# Substitutions in an antibody Fv directed at a SirA family protein

The surface covered by this antibody Fv lay along a helix of its target, a SirA family protein from Pseudomonadota, and extended onto the neighboring loops and strands. It mixed charged groups, notably arginines and a glutamate, with leucine side chains and accessible backbone at the end of the helix.

Target sequence: MAEYTLDARRLLCPLPVIRVQTRVAELMPGDTLRVHCTDPGALLDIPAWCRVHGHRVLESHQDAGEVSLVILIQTNEATTR

Starting Fv sequence: VH: QVQLVESGGGLVQPGGSLRLSCAASGLNVRRSWINWVRQAPGKGLEWVSVIYPNGRINYADSVKGRFTISRHNSKNTLYLEMNSLRPEDTAVYYCARGSLDLQDGMDVWGQGTTVTVSS VL: DIQLTQSPSSLSASVGDRVTITCQASQDIFIELNWYQQKPGKAPKLLIYDADKLATGVPSRFSASGSGTDFTFTISSLQPEDIATYYCQHYDSSGGTGVTFGGGTKVEIK

Backbone model:
């Protein structure tokens, strides 16, 4: 399974989570997405989005004005007919 | 180094077909966002198509139904199958990778291959 | 469909001049706009992503700003190697068909 990185630094809510939504729709279950942010609201918004859509946050970290999260993609976003 | 090299361009008559190749090195096409972008002589850039890691595909309206993007993961190569070609498809065709960190920016480009559609 | 209108279509300036290029989107696109440089006979090169972020290795004389519909690209002090055509580019983060380039701005040294 592949690991990917998304730069969402200097984006304010809700833009980091919108970027996550778009990229998750392009990836496969089992892939991981590391997201770099500077808006601390991403620590709330991204995990909340992941819970609603069945993805898992494996890591989150805040250091020196940056926030990072690692998301495990667990569902196929095109599961409907 | 990361490199994309296009090939397969040439002269073709209207209504004809052509297949372009984009050979990758230093990157894995299965794990990349790869685009085709074209540029008509003396004109600006026009996006053509993208394939995503999960195999989802988007096309520009101007080429839908005529062009097919695909990839061969073991050859690390993308293809653009062009059918029902028109004179307005005459262009230099580039393949371009979206940035690994900046998925929306195309940070690696090939040198281009020229397609001429003329009677 | 998103339309991008660049202004001007061409310009000439002297070495050391400040150069400003605009890109106007037909609807609100947030910050989903990139800028590219294409030198004559070469493939395009990404300079700016997400409206105002410099790509790695791009000189600091290049900058950009904007959000919504009005975007600006600036070269603070034009150099001879900056002769190129500059393109703005939008992608649609909502998953539409969604990559559009502006018509380009040709920059020359007078």
């Amino acid at each position: 399974m592949a690991e990917y990185t998304l730069d969402a630094r200097r984006l304010l809510c809700p833009l980091p989570v919108i970027r996550v939504q778009t990229r998750v729709a392009e990836l496969m279950p089992g892939d991981t997405l590391r997201v770099h942010c500077t808006d601390p609201g991403a620590l709330l918004d991204i995990p909340a989005w992941c819970r609603v859509h069945g993805h898992r946050v494996l890591e989150s970290h805040q250091d020196a004005g940056e926030v990072s999260l690692v998301i495990l993609i667990q569902t196929n976003e095109a599961t409907t007919r | 180094q990361v490199q994309l090299v296009e090939s397969g361009g040439g002269l073709v008559q209207p209504g004809g077909s052509l297949r372009l190749s984009c050979a990758a090195s230093g990157l894995n096409v299965r794990r990349s966002w790869i685009n085709w972008v074209r540029q008509a002589p003396g004109k600006g850039l026009e996006w053509v198509s993208v394939i995503y890691p999960n195999g989802r595909i988007n096309y520009a309206d101007s080429v839908k139904g005529r062009f097919t993007i695909s990839r061969h993961n073991s050859k690390n190569t993308l293809y653009l199958e062009m059918n029902s070609l028109r004179p307005e498809d005459t262009a230099v065709y580039y393949c371009a990778r979206g940035s690994l960190d900046l998925q929306d920016g195309m940070d690696v480009w090939g040198q281009g291959t020229t397609v001429t559609v003329s009677s | 469909d998103i339309q991008l209108t660049q202004s001007p279509s061409s310009l000439s300036a002297s070495v050391g001049d400040r150069v400003t290029i605009t890109c106007q989107a037909s609807q609100d696109i947030f910050i989903e706009l990139n800028w590219y440089q294409q030198k004559p006979g070469k493939a395009p090169k990404l300079l700016i992503y997400d409206a105002d972020k410099l790509a790695t290795g791009v000189p600091s004389r290049f900058s950009a700003s904007g959000s919504g519909t009005d975007f600006t690209f600036t070269i603070s002090s034009l150099q001879p190697e900056d002769i190129a055509t500059y393109y703005c580019q939008h992608y649609d983060s909502s998953g539409g068909t969604g990559v559009t380039f502006g018509g380009g701005t040709k920059v020359e040294i007078k």

Binder residues are marked HC for the heavy chain or LC for the light chain, and unmarked residues belong to the target. Numbering runs sequentially along each chain and follows no antibody scheme. All structures and outcomes were computed predictions, and none was tested by experiment.

In the starting model, the HC loops gathered around target E26 and L27, while the LC loops reached from R9 to T22. Each round altered the best design so far, called the incumbent, and was judged against it.

## Round 1: HC N54T

HC N54, in CDR-H2, hydrogen-bonded to the backbone of target A25, E26 and L27 and rested against the latter two residues. With threonine in its place, the predicted grip on the target loosened. The variant could not be placed reliably, so its contacts were unknown. Threonine branches close to the backbone and lacks an amide, which may have prevented it from reproducing those hydrogen bonds.

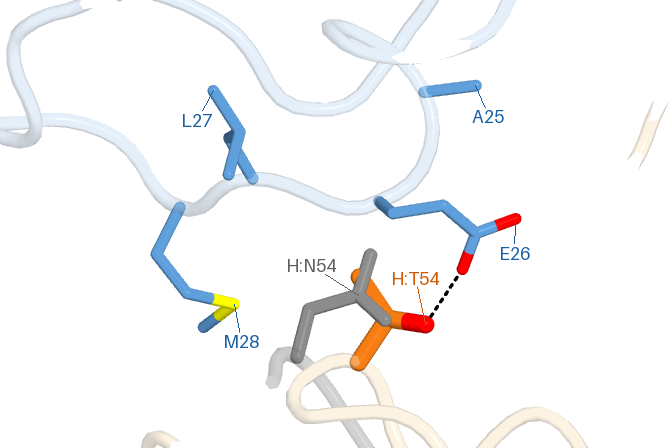
HC N54T beside target A25, E26, L27 and M28, with the old side chain in gray, the new one in orange and target residues in blue. Dashes in these pictures mark polar contacts in a single prediction; some don't hold up in repeat predictions, and the text doesn't count them.

## Round 2: HC N54Y + HC L102F + LC D52E

Tyrosine replaced HC N54, phenylalanine replaced HC L102, which had no persistent contact, and glutamate replaced LC D52, a salt-bridge partner of target R10. With these in place, the Fv was predicted to bind more loosely. No dependable binding geometry emerged. An aromatic ring may have fitted poorly against the end of the helix, but the other substitutions could also have contributed.

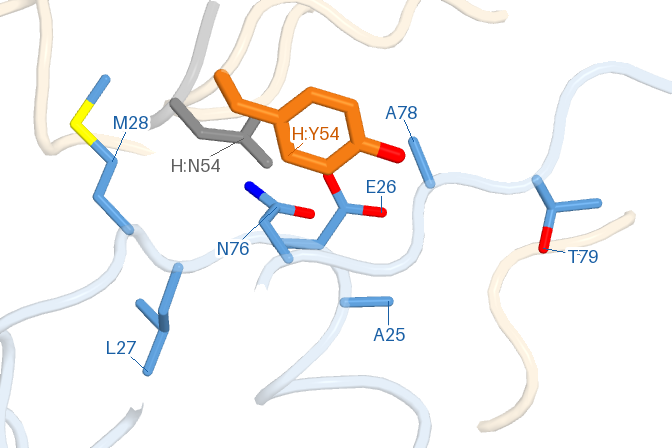
HC N54Y with target residues including A25, E26, L27 and M28.

## Round 3: HC N54W + LC D50Q + LC S94E

Tryptophan at HC N54 was combined with substitutions at LC D50, which formed a salt bridge with target R19, and LC S94, which grazed T22. The combination appeared unfavorable to predicted binding. Its position on the target was uncertain. Plausible costs included the bulk of the indole and the loss of a negative charge beside R19.

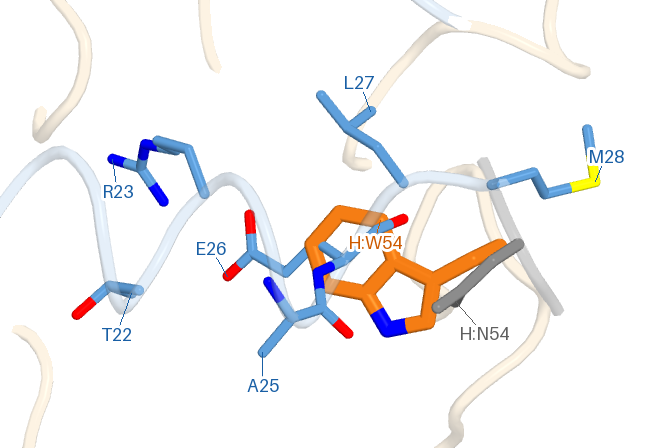
HC N54W, superimposed on the earlier design's pose, near target T22, R23 and A25 through M28.

## Round 4: HC Y52N + HC N54Y + LC D50L

HC Y52 and HC N54 both lay against target E26. This round exchanged their side chains and put leucine in place of LC D50, the partner of R19. The modelled grip weakened, and the starting design remained the incumbent. Although no trustworthy pose was available, the result suggested that the ring and amide were not interchangeable, that leucine suited R19 poorly, or both.

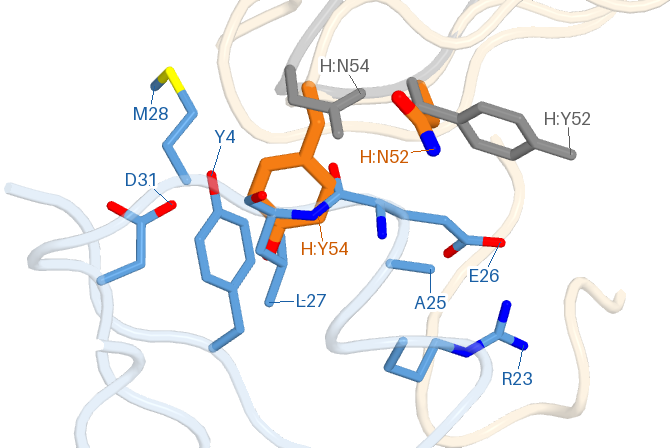
HC Y52N + HC N54Y, overlaid on the earlier design's pose, with target residues including Y4, E26 and L27.

## Round 5: HC R56K

HC R56, in CDR-H2, formed a salt bridge with target E26. Once lysine replaced it, the Fv was predicted to bind more tightly, and this variant became the incumbent.

The lysine only brushed A25, and the salt bridge was gone, while HC R31 gained a backbone hydrogen bond to target Y4. Removing the broad guanidinium group may have let the HC loops settle differently. A salt bridge seen in a model was thus no guarantee that a residue was the best choice for its position.

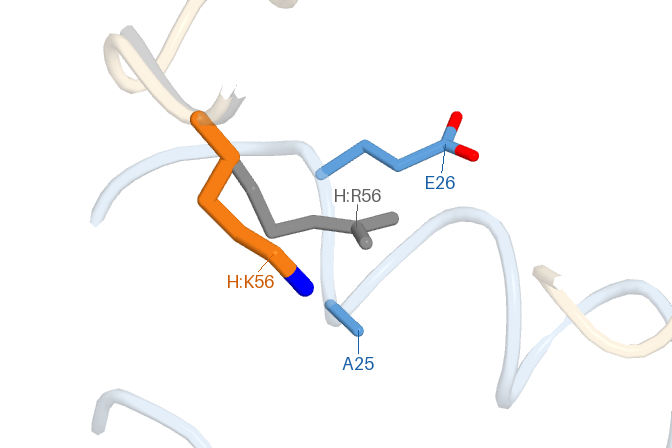
HC R56K beside target A25 and E26.

## Round 6: HC V29I + HC K56R + HC Q103D

This round enlarged HC V29, which had no regular contact, and returned HC K56 to arginine. It also put aspartate at HC Q103, a CDR-H3 residue that hydrogen-bonded to target R19 and the backbone of D7. The set seemed detrimental to computed binding, and its contacts could not be assigned. The reversal undid an earlier gain, and aspartate, being shorter and unable to donate a side-chain hydrogen bond, may have added to the cost.

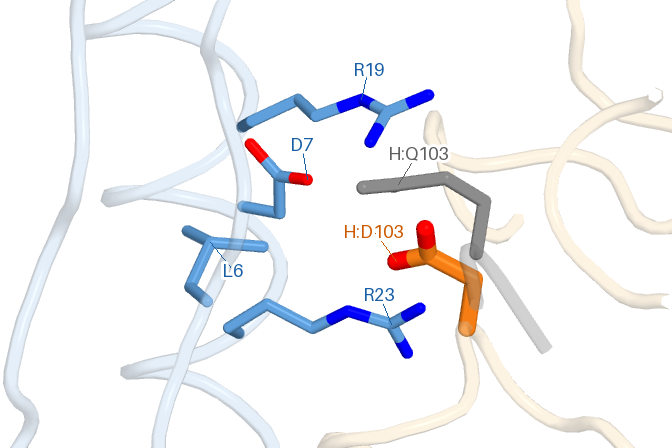
HC Q103D with target L6, D7, R19 and R23.

## Round 7: HC N54Q

HC N54 still hydrogen-bonded to the backbone of target A25 and E26. When it was lengthened to glutamine, the predicted grip loosened greatly, and no reliable pose was found. Glutamine retains the amide but carries it one methylene farther out. Together with the threonine result, this suggested that the site required both the chemistry and the reach of asparagine.

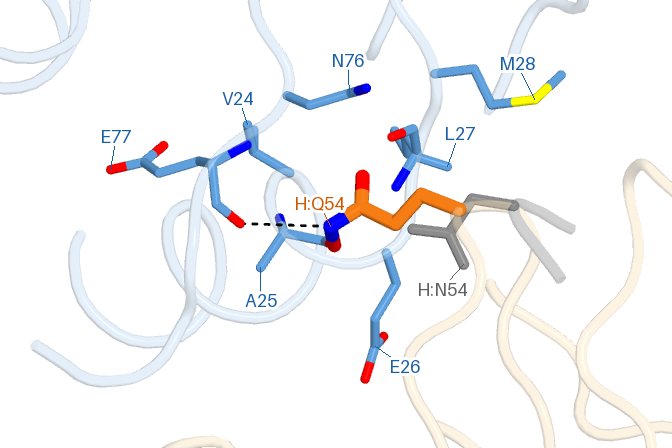
HC N54Q with target residues including V24 through M28.

## Round 8: HC P53R + HC L100M + LC Y49L

HC P53 rested on target L27, HC L100 nestled among Y4, L6 and R23, and the framework residue LC Y49 hydrogen-bonded to D7. With all three replaced, the Fv was expected to bind much more loosely. The complex was too uncertain to interpret. A charge beside L27, altered packing by methionine and loss of the tyrosine hydroxyl were all possible causes.

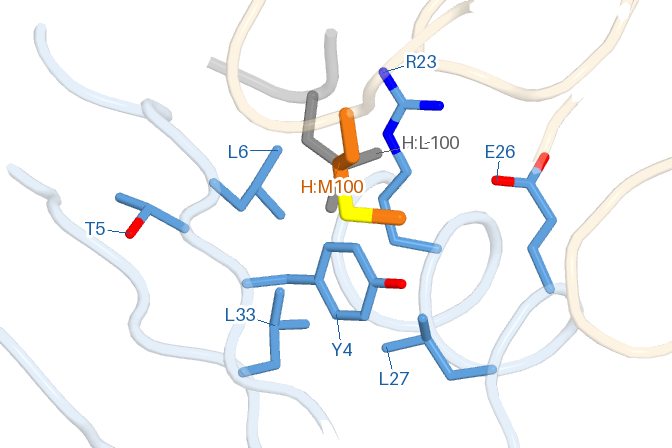
HC L100M among target residues including Y4, L6, R23 and L33.

## Round 9: HC N54L + HC D104Y + LC F30Y

Leucine replaced the backbone-binding HC N54. Tyrosines replaced HC D104, which paired with target R23, and LC F30, which had lain against L15 in the starting model. These substitutions appeared strongly unfavorable to predicted binding and gave no convincing pose. Leucine resembles asparagine in shape but has no polar group to offer the target backbone, and the lost charge near R23 may also have mattered.

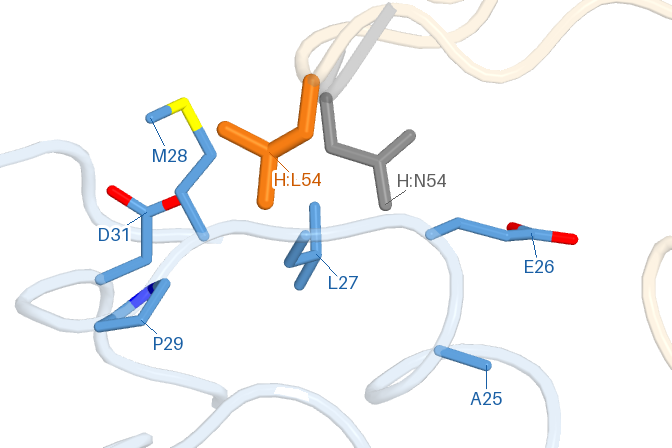
HC N54L, superimposed on the earlier design's pose, near target A25 through P29 and D31.

## Round 10: LC E32D + LC S93I + LC S94L

LC E32, in CDR-L1, made only glancing contact with target R19. In CDR-L3, LC S93 hydrogen-bonded through its backbone to T22, which LC S94 lightly touched. After the three substitutions, the modelled grip tightened, and the variant became the incumbent.

LC D32 formed a salt bridge with R19. LC I93 kept the backbone bond and packed against R19, T22 and R23, whereas LC L94 merely skimmed L15, I18 and T22. Nearby, LC Y91 gained packing with R23 and a hydrogen bond to E26. In exchange, HC R31 and HC Q103 lost their hydrogen bonds to Y4 and D7, respectively, and LC D50 came near the like-charged D7.

Arginine has a nonpolar stem as well as a charged tip, so an aliphatic neighbor and a well-placed acid could both have helped. Their contributions were not separated.

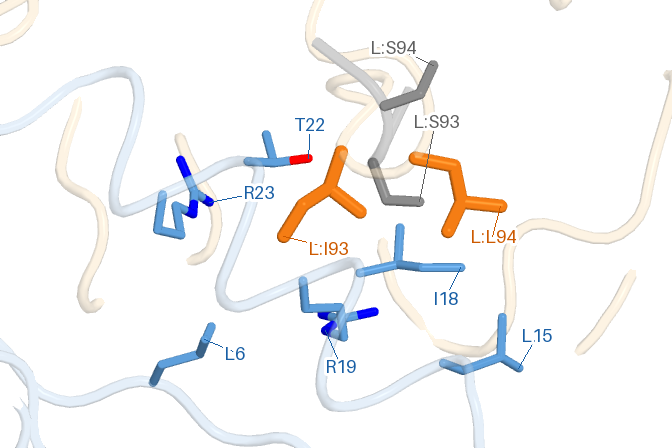
LC S93I + LC S94L with target L6, L15, I18, R19, T22 and R23.

## Round 11: HC D104V + LC F30A + LC D32S

HC D104 and LC D32 formed salt bridges with target R23 and R19, respectively, and LC F30 now lay against R10 and L11. Once these residues were replaced, the Fv was predicted to bind far more loosely. The new side chains made only marginal contacts, and LC Y91 lost its hold on R23 and E26. Removing charge pairing and aromatic packing together probably explained the size of the decline.

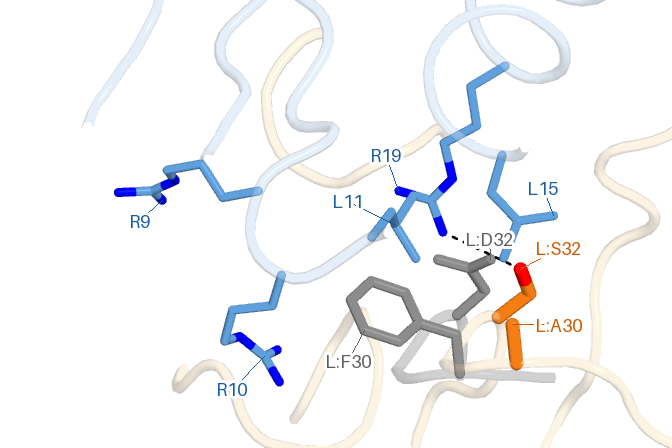
LC F30A + LC D32S with target R9, R10, L11, L15 and R19.

## Round 12: HC D104N

HC D104, in CDR-H3, paired with target R23 but also sat near the negative charge of E26. Its neutral counterpart, asparagine, seemed unfavorable to computed binding in this incumbent. A hydrogen bond to R23 replaced the salt bridge, and LC I93 lost its packing against R19 and R23. These losses may have outweighed the relief of repulsion and the gains elsewhere, which included a salt bridge between LC D50 and R19.

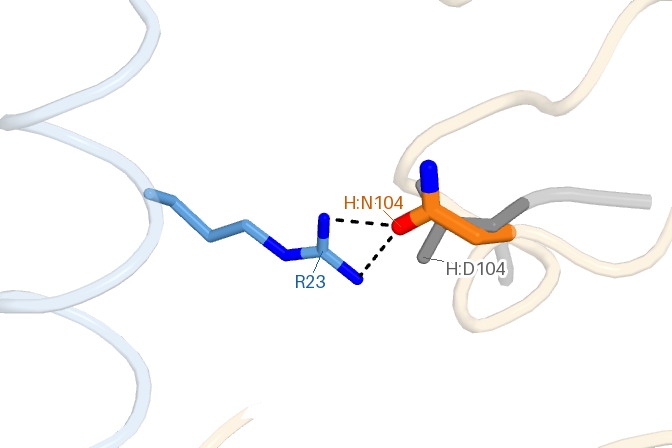
HC D104N beside target R23.

## Round 13: LC G96S

LC G96, in CDR-L3, just reached target T22. With serine there, the predicted grip slackened. The serine had no lasting contact, and LC I93 no longer packed against R23, although LC D50 and LC D52 gained interactions with R10. Glycine permits backbone angles that other residues resist, so serine may have disturbed the shape of the loop.

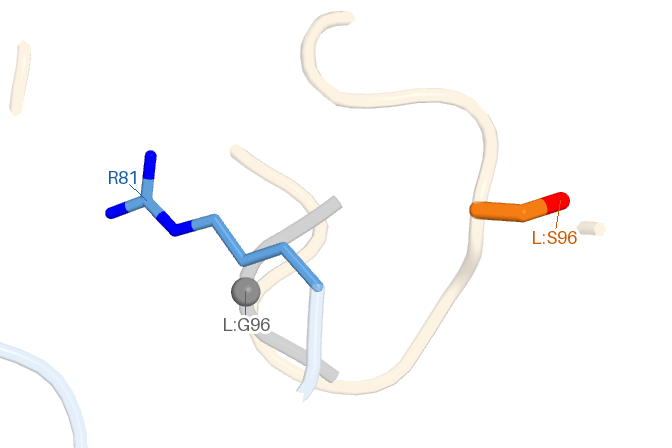
LC G96S with target R81, the earlier binder being overlaid on the new pose.

## Round 14: HC N58D + HC D104N + LC G95S

Asparagine again replaced HC D104, the partner of target R23, this time alongside substitutions at HC N58 and LC G95, neither of which touched the target consistently. With all three in place, the Fv was predicted to bind more tightly, and the set was carried forward.

HC N104 hydrogen-bonded to R23, while HC D58 and LC S95 still lacked steady contacts. The LC I93 packing lost in round 12 was preserved. Because HC D104N alone had fared worse, one or both companions presumably mattered, perhaps through loop conformation or overall charge. The direct contacts did not reveal how.

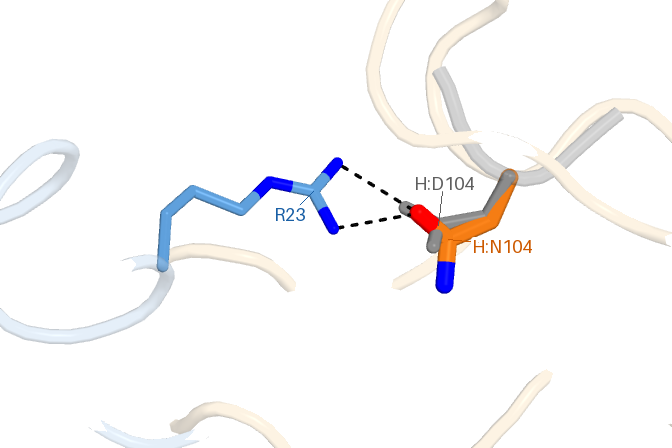
HC D104N, from the combined variant, beside target R23.

## Round 15: LC G96S

LC G96 still grazed target T22 in the new incumbent, where it followed LC S95. Substituting serine again appeared to impair predicted binding. The light contact with T22 disappeared, although HC P53 and HC L100 gained packing against L27 and L33, respectively. A decline in both backgrounds strengthened the inference that this loop favored glycine here.

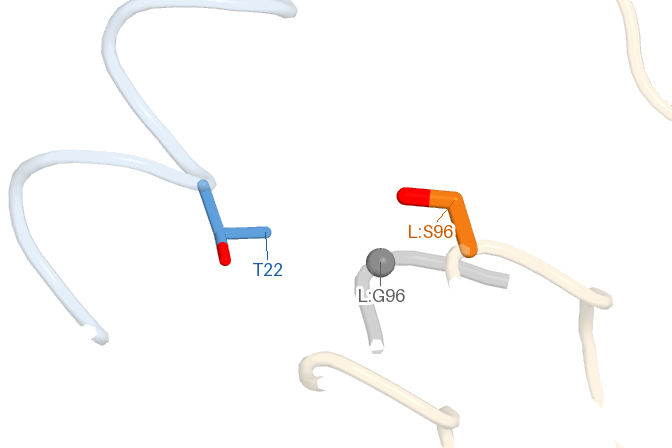
LC G96S near target T22.

## Round 16: LC K53I + LC G98V + LC V99A

LC K53, in CDR-L2, formed a salt bridge with target D7 while lying near the positive R9. LC G98 and LC V99 had no persistent contacts. The variant's computed grip on the target loosened. LC I53 only brushed R10, and the other new residues did not engage the target. Losing the pairing with D7 was a likely cost, though the CDR-L3 substitutions could have acted indirectly.

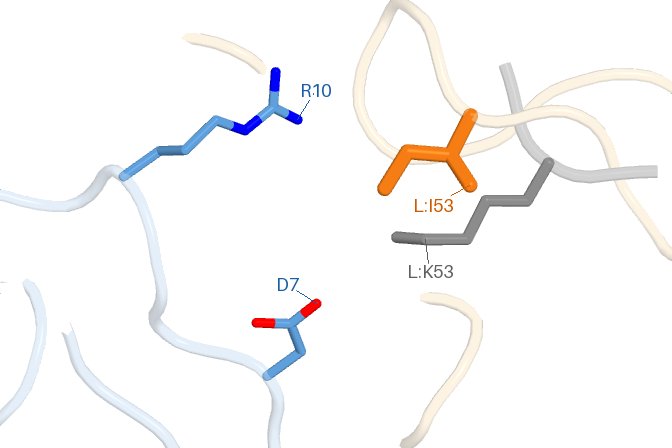
LC K53I with target D7 and R10.

## Round 17: LC D92S

LC D92 made no regular target contact but lay between the interface residues LC Y91 and LC I93. Once it became serine, the Fv was predicted to bind much more loosely. The serine likewise had no steady partner. Across the interface, HC R31 lost its contacts with target M1 and D31, while HC P53 gained packing against L27. Local contacts did not explain the decline, but the aspartate may have helped to organize CDR-L3.

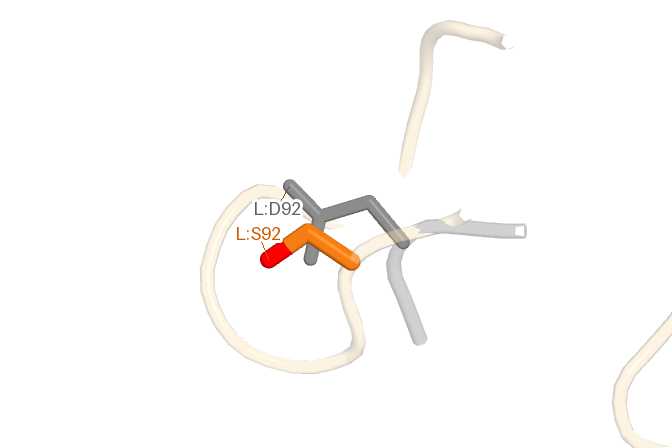
LC D92S, with no target residue close enough to be drawn.

## The design with HC R56K + HC N58D + HC D104N + LC E32D + LC S93I + LC S94L + LC G95S

The incumbent from round 14 was the best design overall, combining the substitutions of rounds 5, 10 and 14. Its predicted binding was far better than that of the starting Fv, and its interface was modelled with moderate confidence.

Final Fv sequence: VH: QVQLVESGGGLVQPGGSLRLSCAASGLNVRRSWINWVRQAPGKGLEWVSVIYPNGKIDYADSVKGRFTISRHNSKNTLYLEMNSLRPEDTAVYYCARGSLDLQNGMDVWGQGTTVTVSS VL: DIQLTQSPSSLSASVGDRVTITCQASQDIFIDLNWYQQKPGKAPKLLIYDADKLATGVPSRFSASGSGTDFTFTISSLQPEDIATYYCQHYDILSGTGVTFGGGTKVEIK

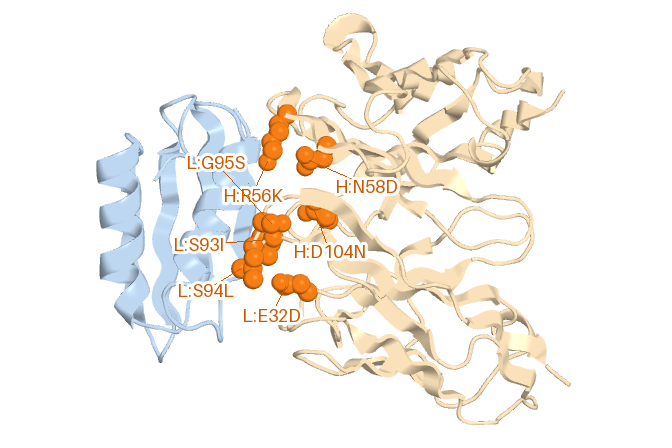
The whole final complex, with the target in pale blue, the binder in pale orange and the side chains that differ from the start as orange spheres.

## What the predictions favored

At the end of the target helix, the predictions favored a short amide, HC N54, against the backbone of A25 through L27, with the aromatic HC W33 and HC Y52 beside E26. Every variant that replaced this asparagine fared worse, although only threonine and glutamine were tested alone.

Along the helix, the favored design met both parts of the target's arginines. The acidic LC D32 paired with R19, the amides of HC Q103 and HC N104 bonded to R23, and LC I93, LC Y91 and HC L100 supplied nonpolar packing. Asparagine at HC 104 was favored only in the company of HC D58 and LC S95. Beyond the helix, the aromatic LC F30 covered R10 and L11, while the basic LC K53 and HC R31 paired with target D7 and D31.

The predictions argued against resizing HC N54, stripping away charged and aromatic contacts together, or choosing arginine over lysine at HC 56. They also favored keeping LC G96 and LC D92, where little or no contact with the target did not mean that a position was free to change.